The surface that this binder covers on an L,D-transpeptidase from Burkholderiales is made of strands, helical segments and the loops between them. It offers aromatic and aliphatic side chains, charges of both signs, and backbone groups available for hydrogen bonding. The binder is a 71-residue minibinder that meets this surface mainly with its second and third helices and its C-terminal tail.

Target sequence: MPMPFKHLGAVAMLAAGACLPWAASRADEGERARVVQQVAHAVVRSGDAQGMAFAIVDKTGARLHVYDALGRVQGTAPVLLGLARGDHSVPGIGERRMSEIRPHERTTPAGRFVAEHGRNVQGEDIIWVDYEAAVSMHRVRATNPRERRLERLASPTIADNRISYGCINVPADFYDRVLKPTFRARHAVVYVLPETRPVHEVLGFLD

Starting binder sequence: MRSPDEISPEAEALADEALEQVKEEYPGVPEENLRRMLADILRVGERSGHKLDIKRLFVRIQRRNIAENGN

Modelled complex:
Amino acid sequence: MPMPFKHLGAVAMLAAGACLPWAASRADEGERARVVQQVAHAVVRSGDAQGMAFAIVDKTGARLHVYDALGRVQGTAPVLLGLARGDHSVPGIGERRMSEIRPHERTTPAGRFVAEHGRNVQGEDIIWVDYEAAVSMHRVRATNPRERRLERLASPTIADNRISYGCINVPADFYDRVLKPTFRARHAVVYVLPETRPVHEVLGFLD
Amino acid sequence: MRSPDEISPEAEALADEALEQVKEEYPGVPEENLRRMLADILRVGERSGHKLDIKRLFVRIQRRNIAENGN
Repeated sequence: MPMPFKHLGAVAMLAAGACLPWAASRADEGERARVVQQVAHAVVRSGDAQGMAFAIVDKTGARLHVYDALGRVQGTAPVLLGLARGDHSVPGIGERRMSEIRPHERTTPAGRFVAEHGRNVQGEDIIWVDYEAAVSMHRVRATNPRERRLERLASPTIADNRISYGCINVPADFYDRVLKPTFRARHAVVYVLPETRPVHEVLGFLD
Repeated sequence: MRSPDEISPEAEALADEALEQVKEEYPGVPEENLRRMLADILRVGERSGHKLDIKRLFVRIQRRNIAENGN
């Protein structure tokens, strides 16, 4: 017996359903952009960055937005973030060996951080975001091909950007051309937006 | 008077104590880079009131091996 034609109706229903996720994705993108814009405006209006250049990390969109000391946008780029969804670092995590950090603990913490310049073991410059939790911003390093970090940066699927132990991995060209020149003073401010709570619970100047 | 960028004699002694093991663990890294890294870790720790011992210092060093540690 050949396959019954009544299964063609189910296939057509699946095709119609595929259009809805695309429209919802565009609306979510627009909403994230509005939240980032509102936060940047509030930073400038309140003076919270205290005359420093600043950046906003949108964890839900896996993007970095860089601003000069006057709040002028310098650029934006995708980033890689901690593997786990979450807005807190486990207490004491900056003093754990990497092998002792379980997948569900690999969060990028949300908050307001006064960033400092530093260096890694290889002598490359990095930017400490949360020194206590050992969370930095640094150039993406594709030294392990199994991780496919450059492909993850280019992916339209936001979940592909989740891989690190908590550090914010920045495209190397964007780091060198935008982030580093903008953050050249000793200190800058990094605002990491929450993904599990309202932004105003993390950033008090939004009231 | 000590400048804001200087570390205490106690932190300097801790850096000196760690240096030989760090050189052995990272033999391809120039010693001056290792010294600078140790000073940076200890300076930020002292400024924030975070006391380090030799064990905690080595964990902090390992966390800074970004090219190999998957962070």

All structures and binding effects described here are computed predictions, and none has been measured. Each trial makes one change to the template, meaning the best design so far, and a change is carried forward only if the variant ranks higher.

## Trial 1: Position 48

If serine 48 is changed to lysine, binding to the target is predicted to be far better. Ser48, in the binder's second helix, has no stable partner, whereas the longer lysine lies against the target's Tyr131. Nearby, the binder's Asp40 and Val44 gain contact with the target's Trp128 and Glu116, respectively. The benefit probably comes from a side chain with enough hydrocarbon to reach and cover the tyrosine. Lys48 enters the template.

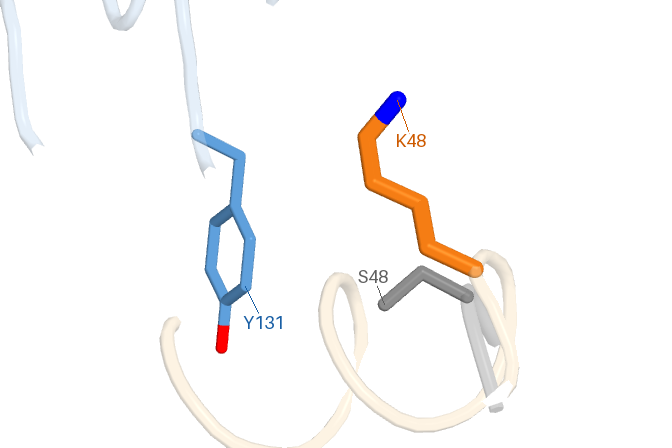
Serine 48 to lysine beside the target's Tyr131, with the old side chain in gray, the new one in orange and the target in blue. Only one of the repeated predictions is pictured each time, with dashes for its possible hydrogen bonds; the text goes by what most predictions agree on, which may be fewer bonds.

## Trial 2: Position 62

According to the structural model, changing glutamine 62 to methionine greatly decreases binding. From the third helix, Gln62 rests against the target's Arg97 and Met98 and hydrogen-bonds to the Met98 backbone. Methionine is similar in length but lacks the amide, and it finds no lasting contact. This suggests that the polar group holds the side chain against the target loop. The template keeps Gln62.

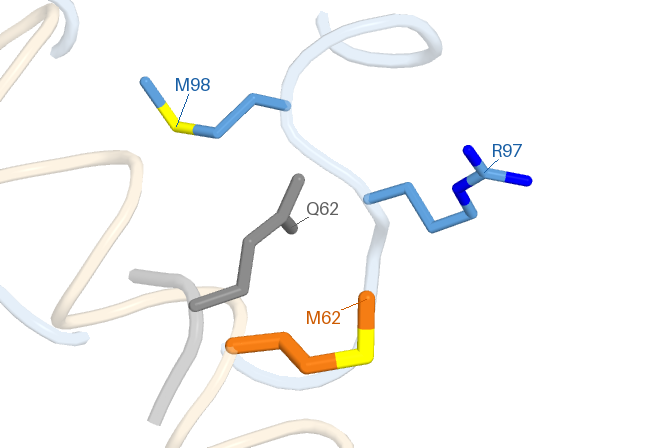
Glutamine 62 to methionine, with the target's Arg97 and Met98.

## Trial 3: Position 33

If asparagine 33 is changed to aspartate, binding is expected to weaken sharply. Asn33, in the second helix, hydrogen-bonds to the backbone of the target's Gln122 and sits against Gly123. Aspartate does neither, and contacts farther along the helix with the target's Trp128 and Glu116 also disappear. The two side chains are nearly identical in shape, so the likely cause is the replacement of a hydrogen-bond donor with a charged acceptor. Asn33 stays.

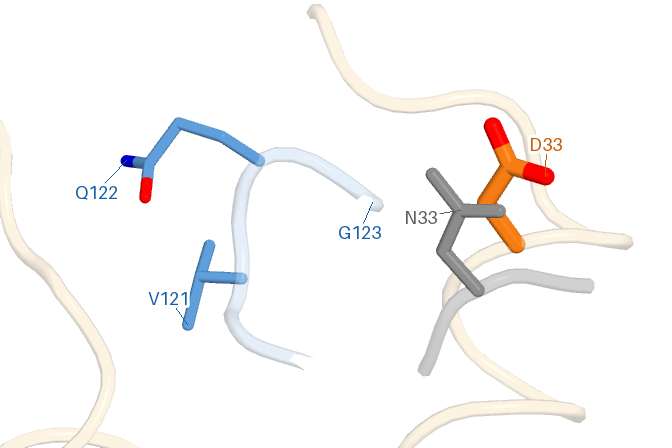
Asparagine 33 to aspartate, with the target's Val121, Gln122 and Gly123.

## Trial 4: Position 62

With glutamine 62 changed to alanine, predicted engagement of the target falls steeply. The contacts with the target's Arg97 and Met98 give way to a glancing touch on Val121. The binder shifts on the surface, bringing its Arg63 near the like charge of the target's Arg97. Since a long and a short nonpolar replacement both fare badly, the glutamine amide appears to be what matters. The change is dropped.

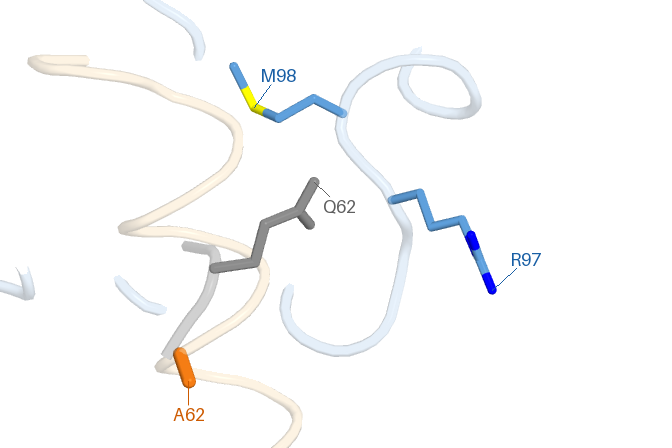
Glutamine 62 to alanine, with the target's Arg97 and Met98.

## Trial 5: Position 60

In comparison to the template, the binder with arginine 60 changed to methionine shows a loss of predicted affinity. Arg60, in the third helix, forms a salt bridge with the target's Glu95, leans on Tyr131 and hydrogen-bonds to the backbone of Tyr131 and Glu132. Methionine merely rests against Glu95, and the binder's Gln62 also loses its hold on the target's Met98. Any of these losses could contribute, and this trial cannot separate them. The template is unchanged.

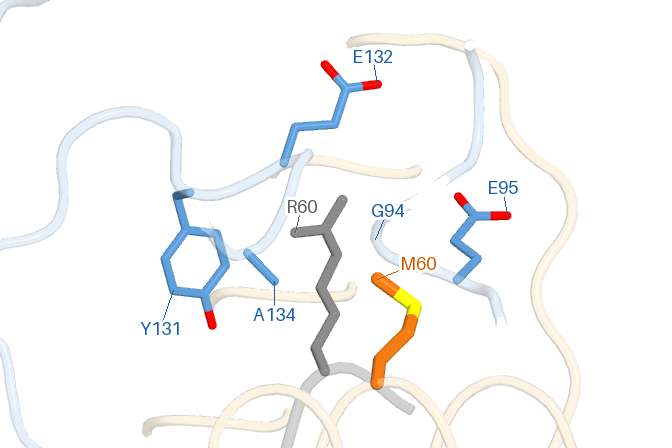
Arginine 60 to methionine, with the target's Gly94, Glu95, Tyr131, Glu132 and Ala134.

## Trial 6: Position 48

Changing lysine 48 to isoleucine leaves the binder's predicted affinity about the same. Isoleucine lies against the target's Tyr131, as lysine does. An uncharged side chain therefore serves about as well, which supports the view that lysine's advantage over serine comes from nonpolar contact. The template retains Lys48.

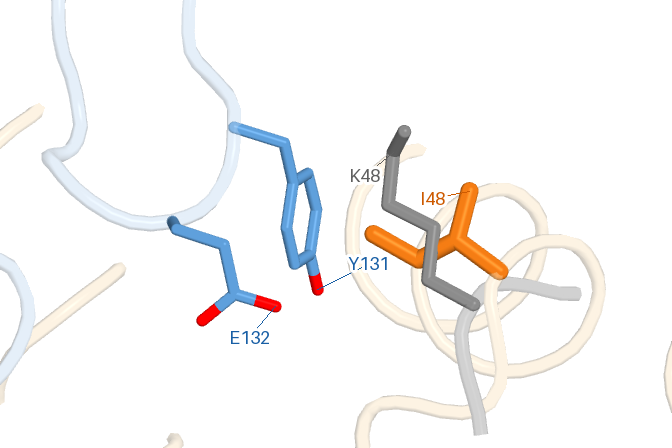
Lysine 48 to isoleucine, with the target's Tyr131 and Glu132.

## Trial 7: Position 37

If methionine 37 is changed to phenylalanine, binding is predicted to be poorer. Met37, in the second helix, fits against the target's Asn120 and Val121. Phenylalanine keeps these partners and adds Arg119, but the binder's Val29, Asn33 and Asp40 lose their respective contacts with the target's Val121, Gly123 and Trp128. The rigid ring may disturb a fit that flexible methionine allows, so that a local gain costs more elsewhere. Met37 stays.

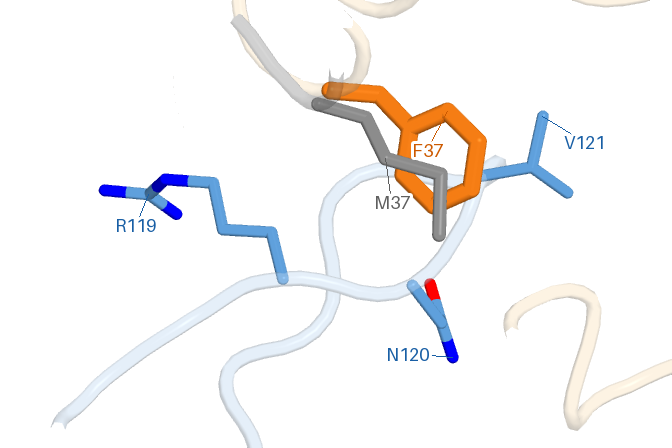
Methionine 37 to phenylalanine, with the target's Arg119, Asn120 and Val121.

## Trial 8: Position 60

According to the model, changing arginine 60 to valine decreases binding. Valine only grazes the target's Glu95, giving up the salt bridge, the backbone hydrogen bonds and the contact with Tyr131. The binder's Asp40 and Ile41 also part from the target's Trp128. Valine seems too short to span this site and, like methionine, has no side-chain donor to offer the target backbone. It is not carried forward.

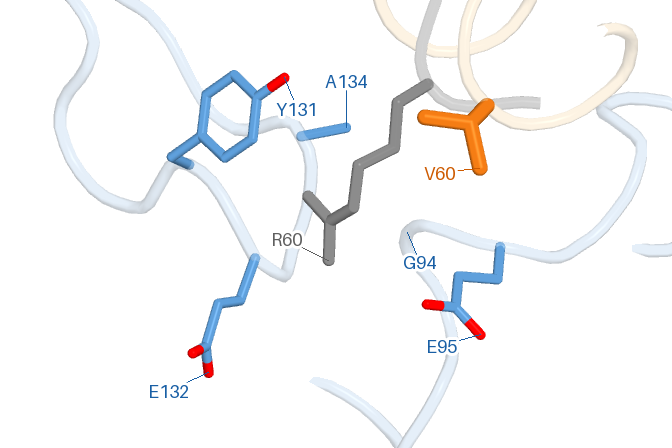
Arginine 60 to valine, with the target's Gly94, Glu95, Tyr131, Glu132 and Ala134.

## Trial 9: Position 71

If asparagine 71 is changed to glutamate, binding is expected to weaken. Asn71, the binder's last residue, nestles among the target's Met98, Tyr165 and Cys167 and hydrogen-bonds to the backbone from Tyr165 to Cys167. Glutamate still touches Met98 and Cys167, and its own backbone still bonds to the target, but the side-chain hydrogen bonds are gone. A longer, charged group that cannot donate a hydrogen bond probably suits this loop less well than a compact amide. Asn71 is kept.

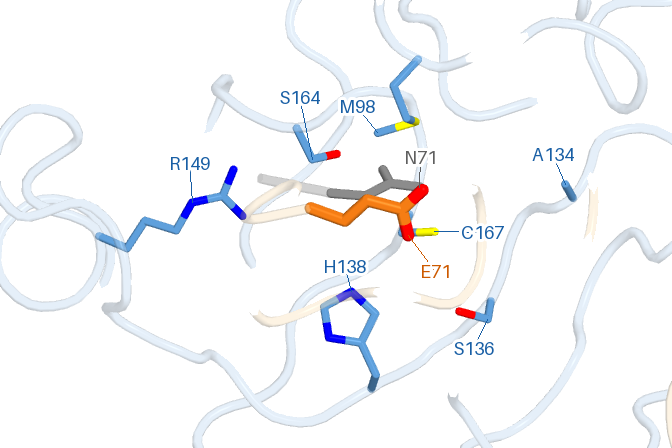
Asparagine 71 to glutamate, with target residues including Met98, His138, Arg149 and Cys167.

## Trial 10: Position 59

With valine 59 changed to leucine, modelled engagement of the target persists essentially unchanged. Val59, in the third helix, lies along the target's Glu95, Arg96 and Arg97, and leucine keeps Glu95 and Arg97. The binder's Arg63 loses its hydrogen bond to the backbone of the target's Arg96 but gains contact with Gly94. The gains and losses appear to balance, and Val59 remains.

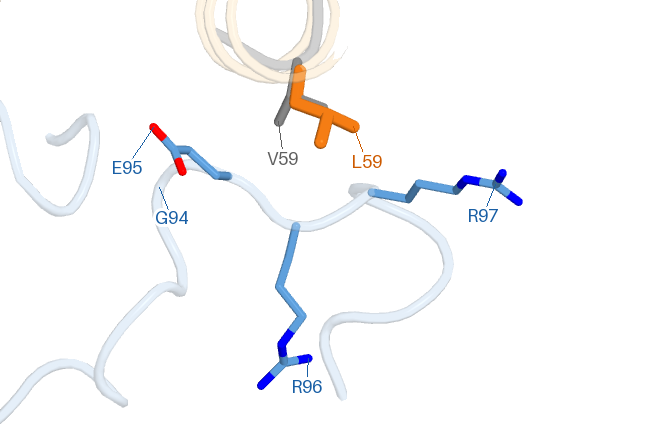
Valine 59 to leucine, with the target's Gly94, Glu95, Arg96 and Arg97.

## Trial 11: Position 61

Compared with the template, the binder with isoleucine 61 changed to valine shows no appreciable change in computed affinity. Either side chain at this third-helix position only brushes the target's Val121, so trimming one carbon presumably removes little from the interface. The template keeps Ile61.

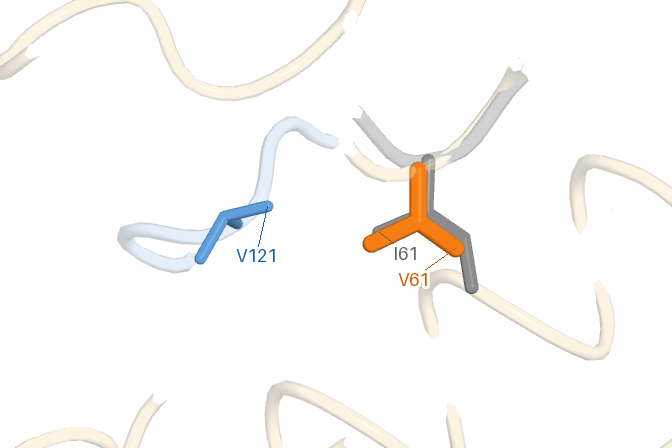
Isoleucine 61 to valine, with the target's Val121.

## Trial 12: Position 64

Changing arginine 64 to isoleucine increases the binder's predicted affinity. At the end of the third helix, Arg64 touches the target's Trp128 and shares a backbone hydrogen bond with Val121. Isoleucine gives up that bond but settles among Asn120, Ile126 and Trp128. A branched hydrocarbon plausibly suits this largely nonpolar patch better than a charged group does. Elsewhere, the binder's Asp40 and Ile41 leave Trp128, while its Arg47 meets the target's His187 and its Lys48 bonds to the backbone of the target's Val114. Ile64 joins Lys48 in the template.

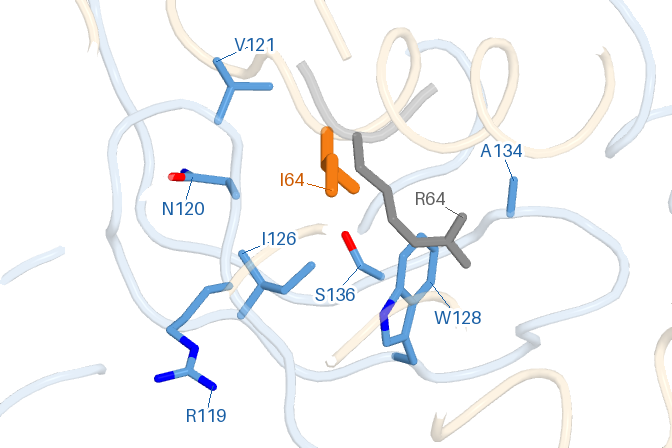
Arginine 64 to isoleucine, with target residues including Asn120, Val121, Ile126 and Trp128.

## Trial 13: Position 59

If valine 59 is changed to glutamine, binding is predicted to be comparable. In the present template, Val59 contacts the target's Glu95 and Arg96. Glutamine reaches Arg97 as well, although the binder's Gln62 loses its hydrogen bond to the target's Met98, which may offset the gain. With leucine also tolerated, this position seems to accept both polar and nonpolar side chains. Val59 stays.

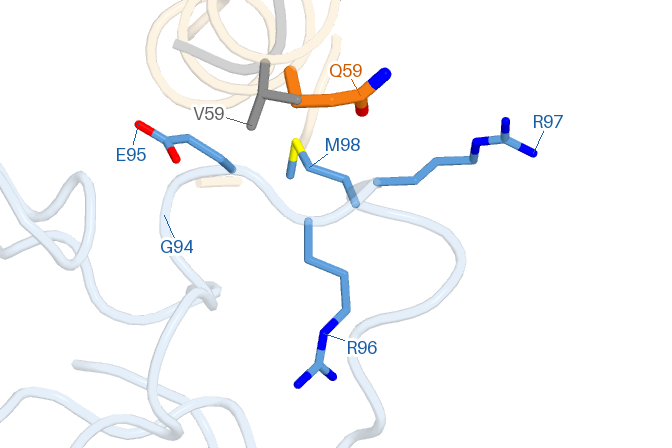
Valine 59 to glutamine, with the target segment from Gly94 to Met98.

## Trial 14: Position 41

According to the structural model, changing isoleucine 41 to tryptophan greatly decreases binding. Ile41, in the second helix, hydrogen-bonds through its backbone to the target's Tyr131. Tryptophan preserves the bond and adds side-chain contact with that tyrosine. However, the binder's Asp40 and Arg43 lose their hydrogen bonds to the target backbone at Arg119 and His117, and its Arg47 leaves the target's His187. The bulky indole probably keeps the helix from seating closely. The change is dropped.

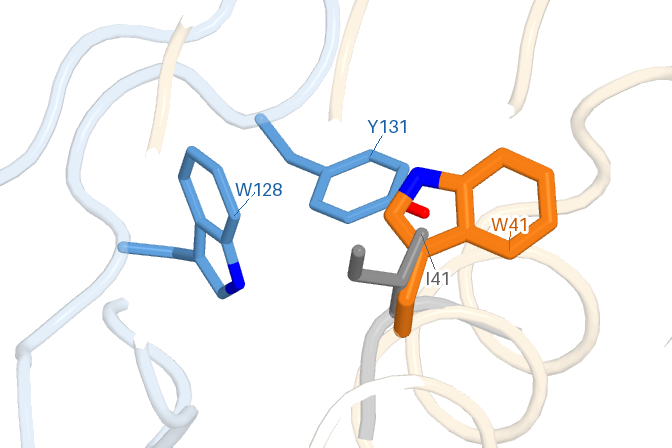
Isoleucine 41 to tryptophan, with the target's Trp128 and Tyr131.

## Trial 15: Position 43

If arginine 43 is changed to glutamine, binding is expected to stay about the same. Arg43, in the second helix, hydrogen-bonds to the backbone of the target's His117, while glutamine has no persistent partner. The binder's Pro4 and Arg47 also lose touch with the target's Arg186 and His187. These interactions appear dispensable, so losing His117 and His187 is unlikely by itself to explain the cost of tryptophan at position 41. Arg43 is retained.

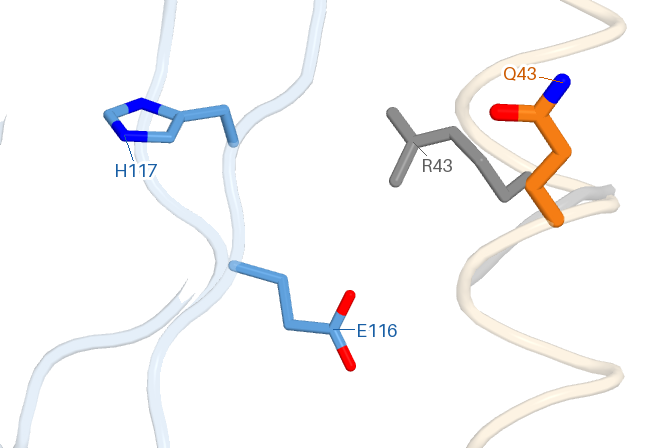
Arginine 43 to glutamine, with the target's Glu116 and His117.

## Trial 16: Position 60

With arginine 60 changed to tyrosine, predicted engagement of the target strengthens. In this template, Arg60 pairs with the target's Glu95, bonds to the backbone of Gly94 and Tyr131, and lies against Trp128 and Tyr131. Tyrosine gives up the salt bridge and the Gly94 bond, keeps the rest and adds contact with Ala134. The binder's Gly45 and Arg56 also gain hydrogen bonds to the target's Tyr131 and Glu132.

Arginine and tyrosine both rest on Tyr131 and bond to its backbone, which methionine and valine fail to do in the earlier template. That combination seems to matter more than positive charge. Tyr60 is carried forward.

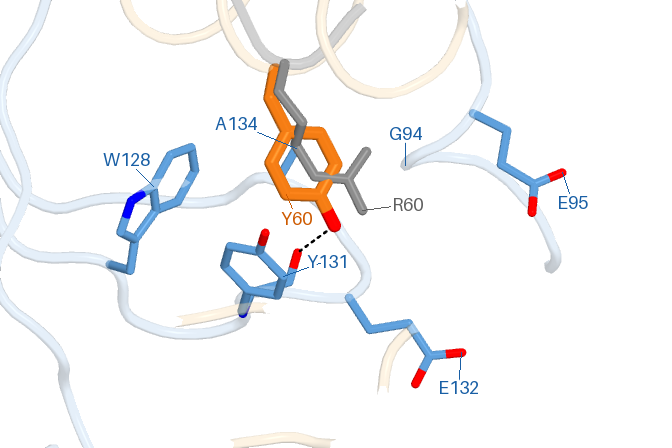
Arginine 60 to tyrosine, with target residues including Glu95, Trp128, Tyr131 and Ala134.

## The design and its target

The best design of the series combines serine 48 to lysine, arginine 64 to isoleucine and arginine 60 to tyrosine. It ranks far above the starting binder, and its interface is predicted with confidence.

Final binder sequence: MRSPDEISPEAEALADEALEQVKEEYPGVPEENLRRMLADILRVGERKGHKLDIKRLFVYIQRINIAENGN

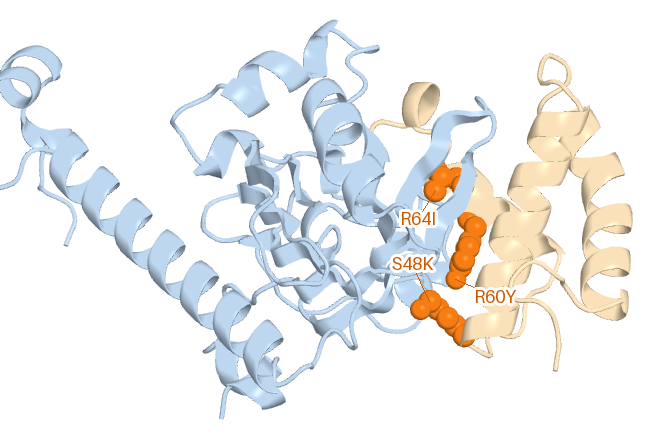
The whole final complex, with the target in pale blue, the binder in pale orange and the side chains that differ from the start as orange spheres.

The predictions favor a binder that covers the target's Ile126, Trp128 and Tyr131 with well-fitted nonpolar surface. Binder position 48 needs enough hydrocarbon to reach Tyr131, which lysine and isoleucine both supply. Position 64 prefers a branched aliphatic residue to arginine. Position 60 does best with tyrosine, which joins a flat face to a hydrogen-bond donor, and poorly with methionine or valine.

Around this patch, the predictions favor side-chain amides that bond to the backbone of target loops: the binder's Asn33 at Gln122, its Gln62 at Met98, and its Asn71 at Tyr165 through Cys167. Binder positions 43, 59 and 61 tolerate the replacements tried. The changes to avoid are acidic residues at 33 and 71, nonpolar residues at 62, and large aromatic rings at 37 and 41, where added local contact comes with a poorer predicted fit along the second helix.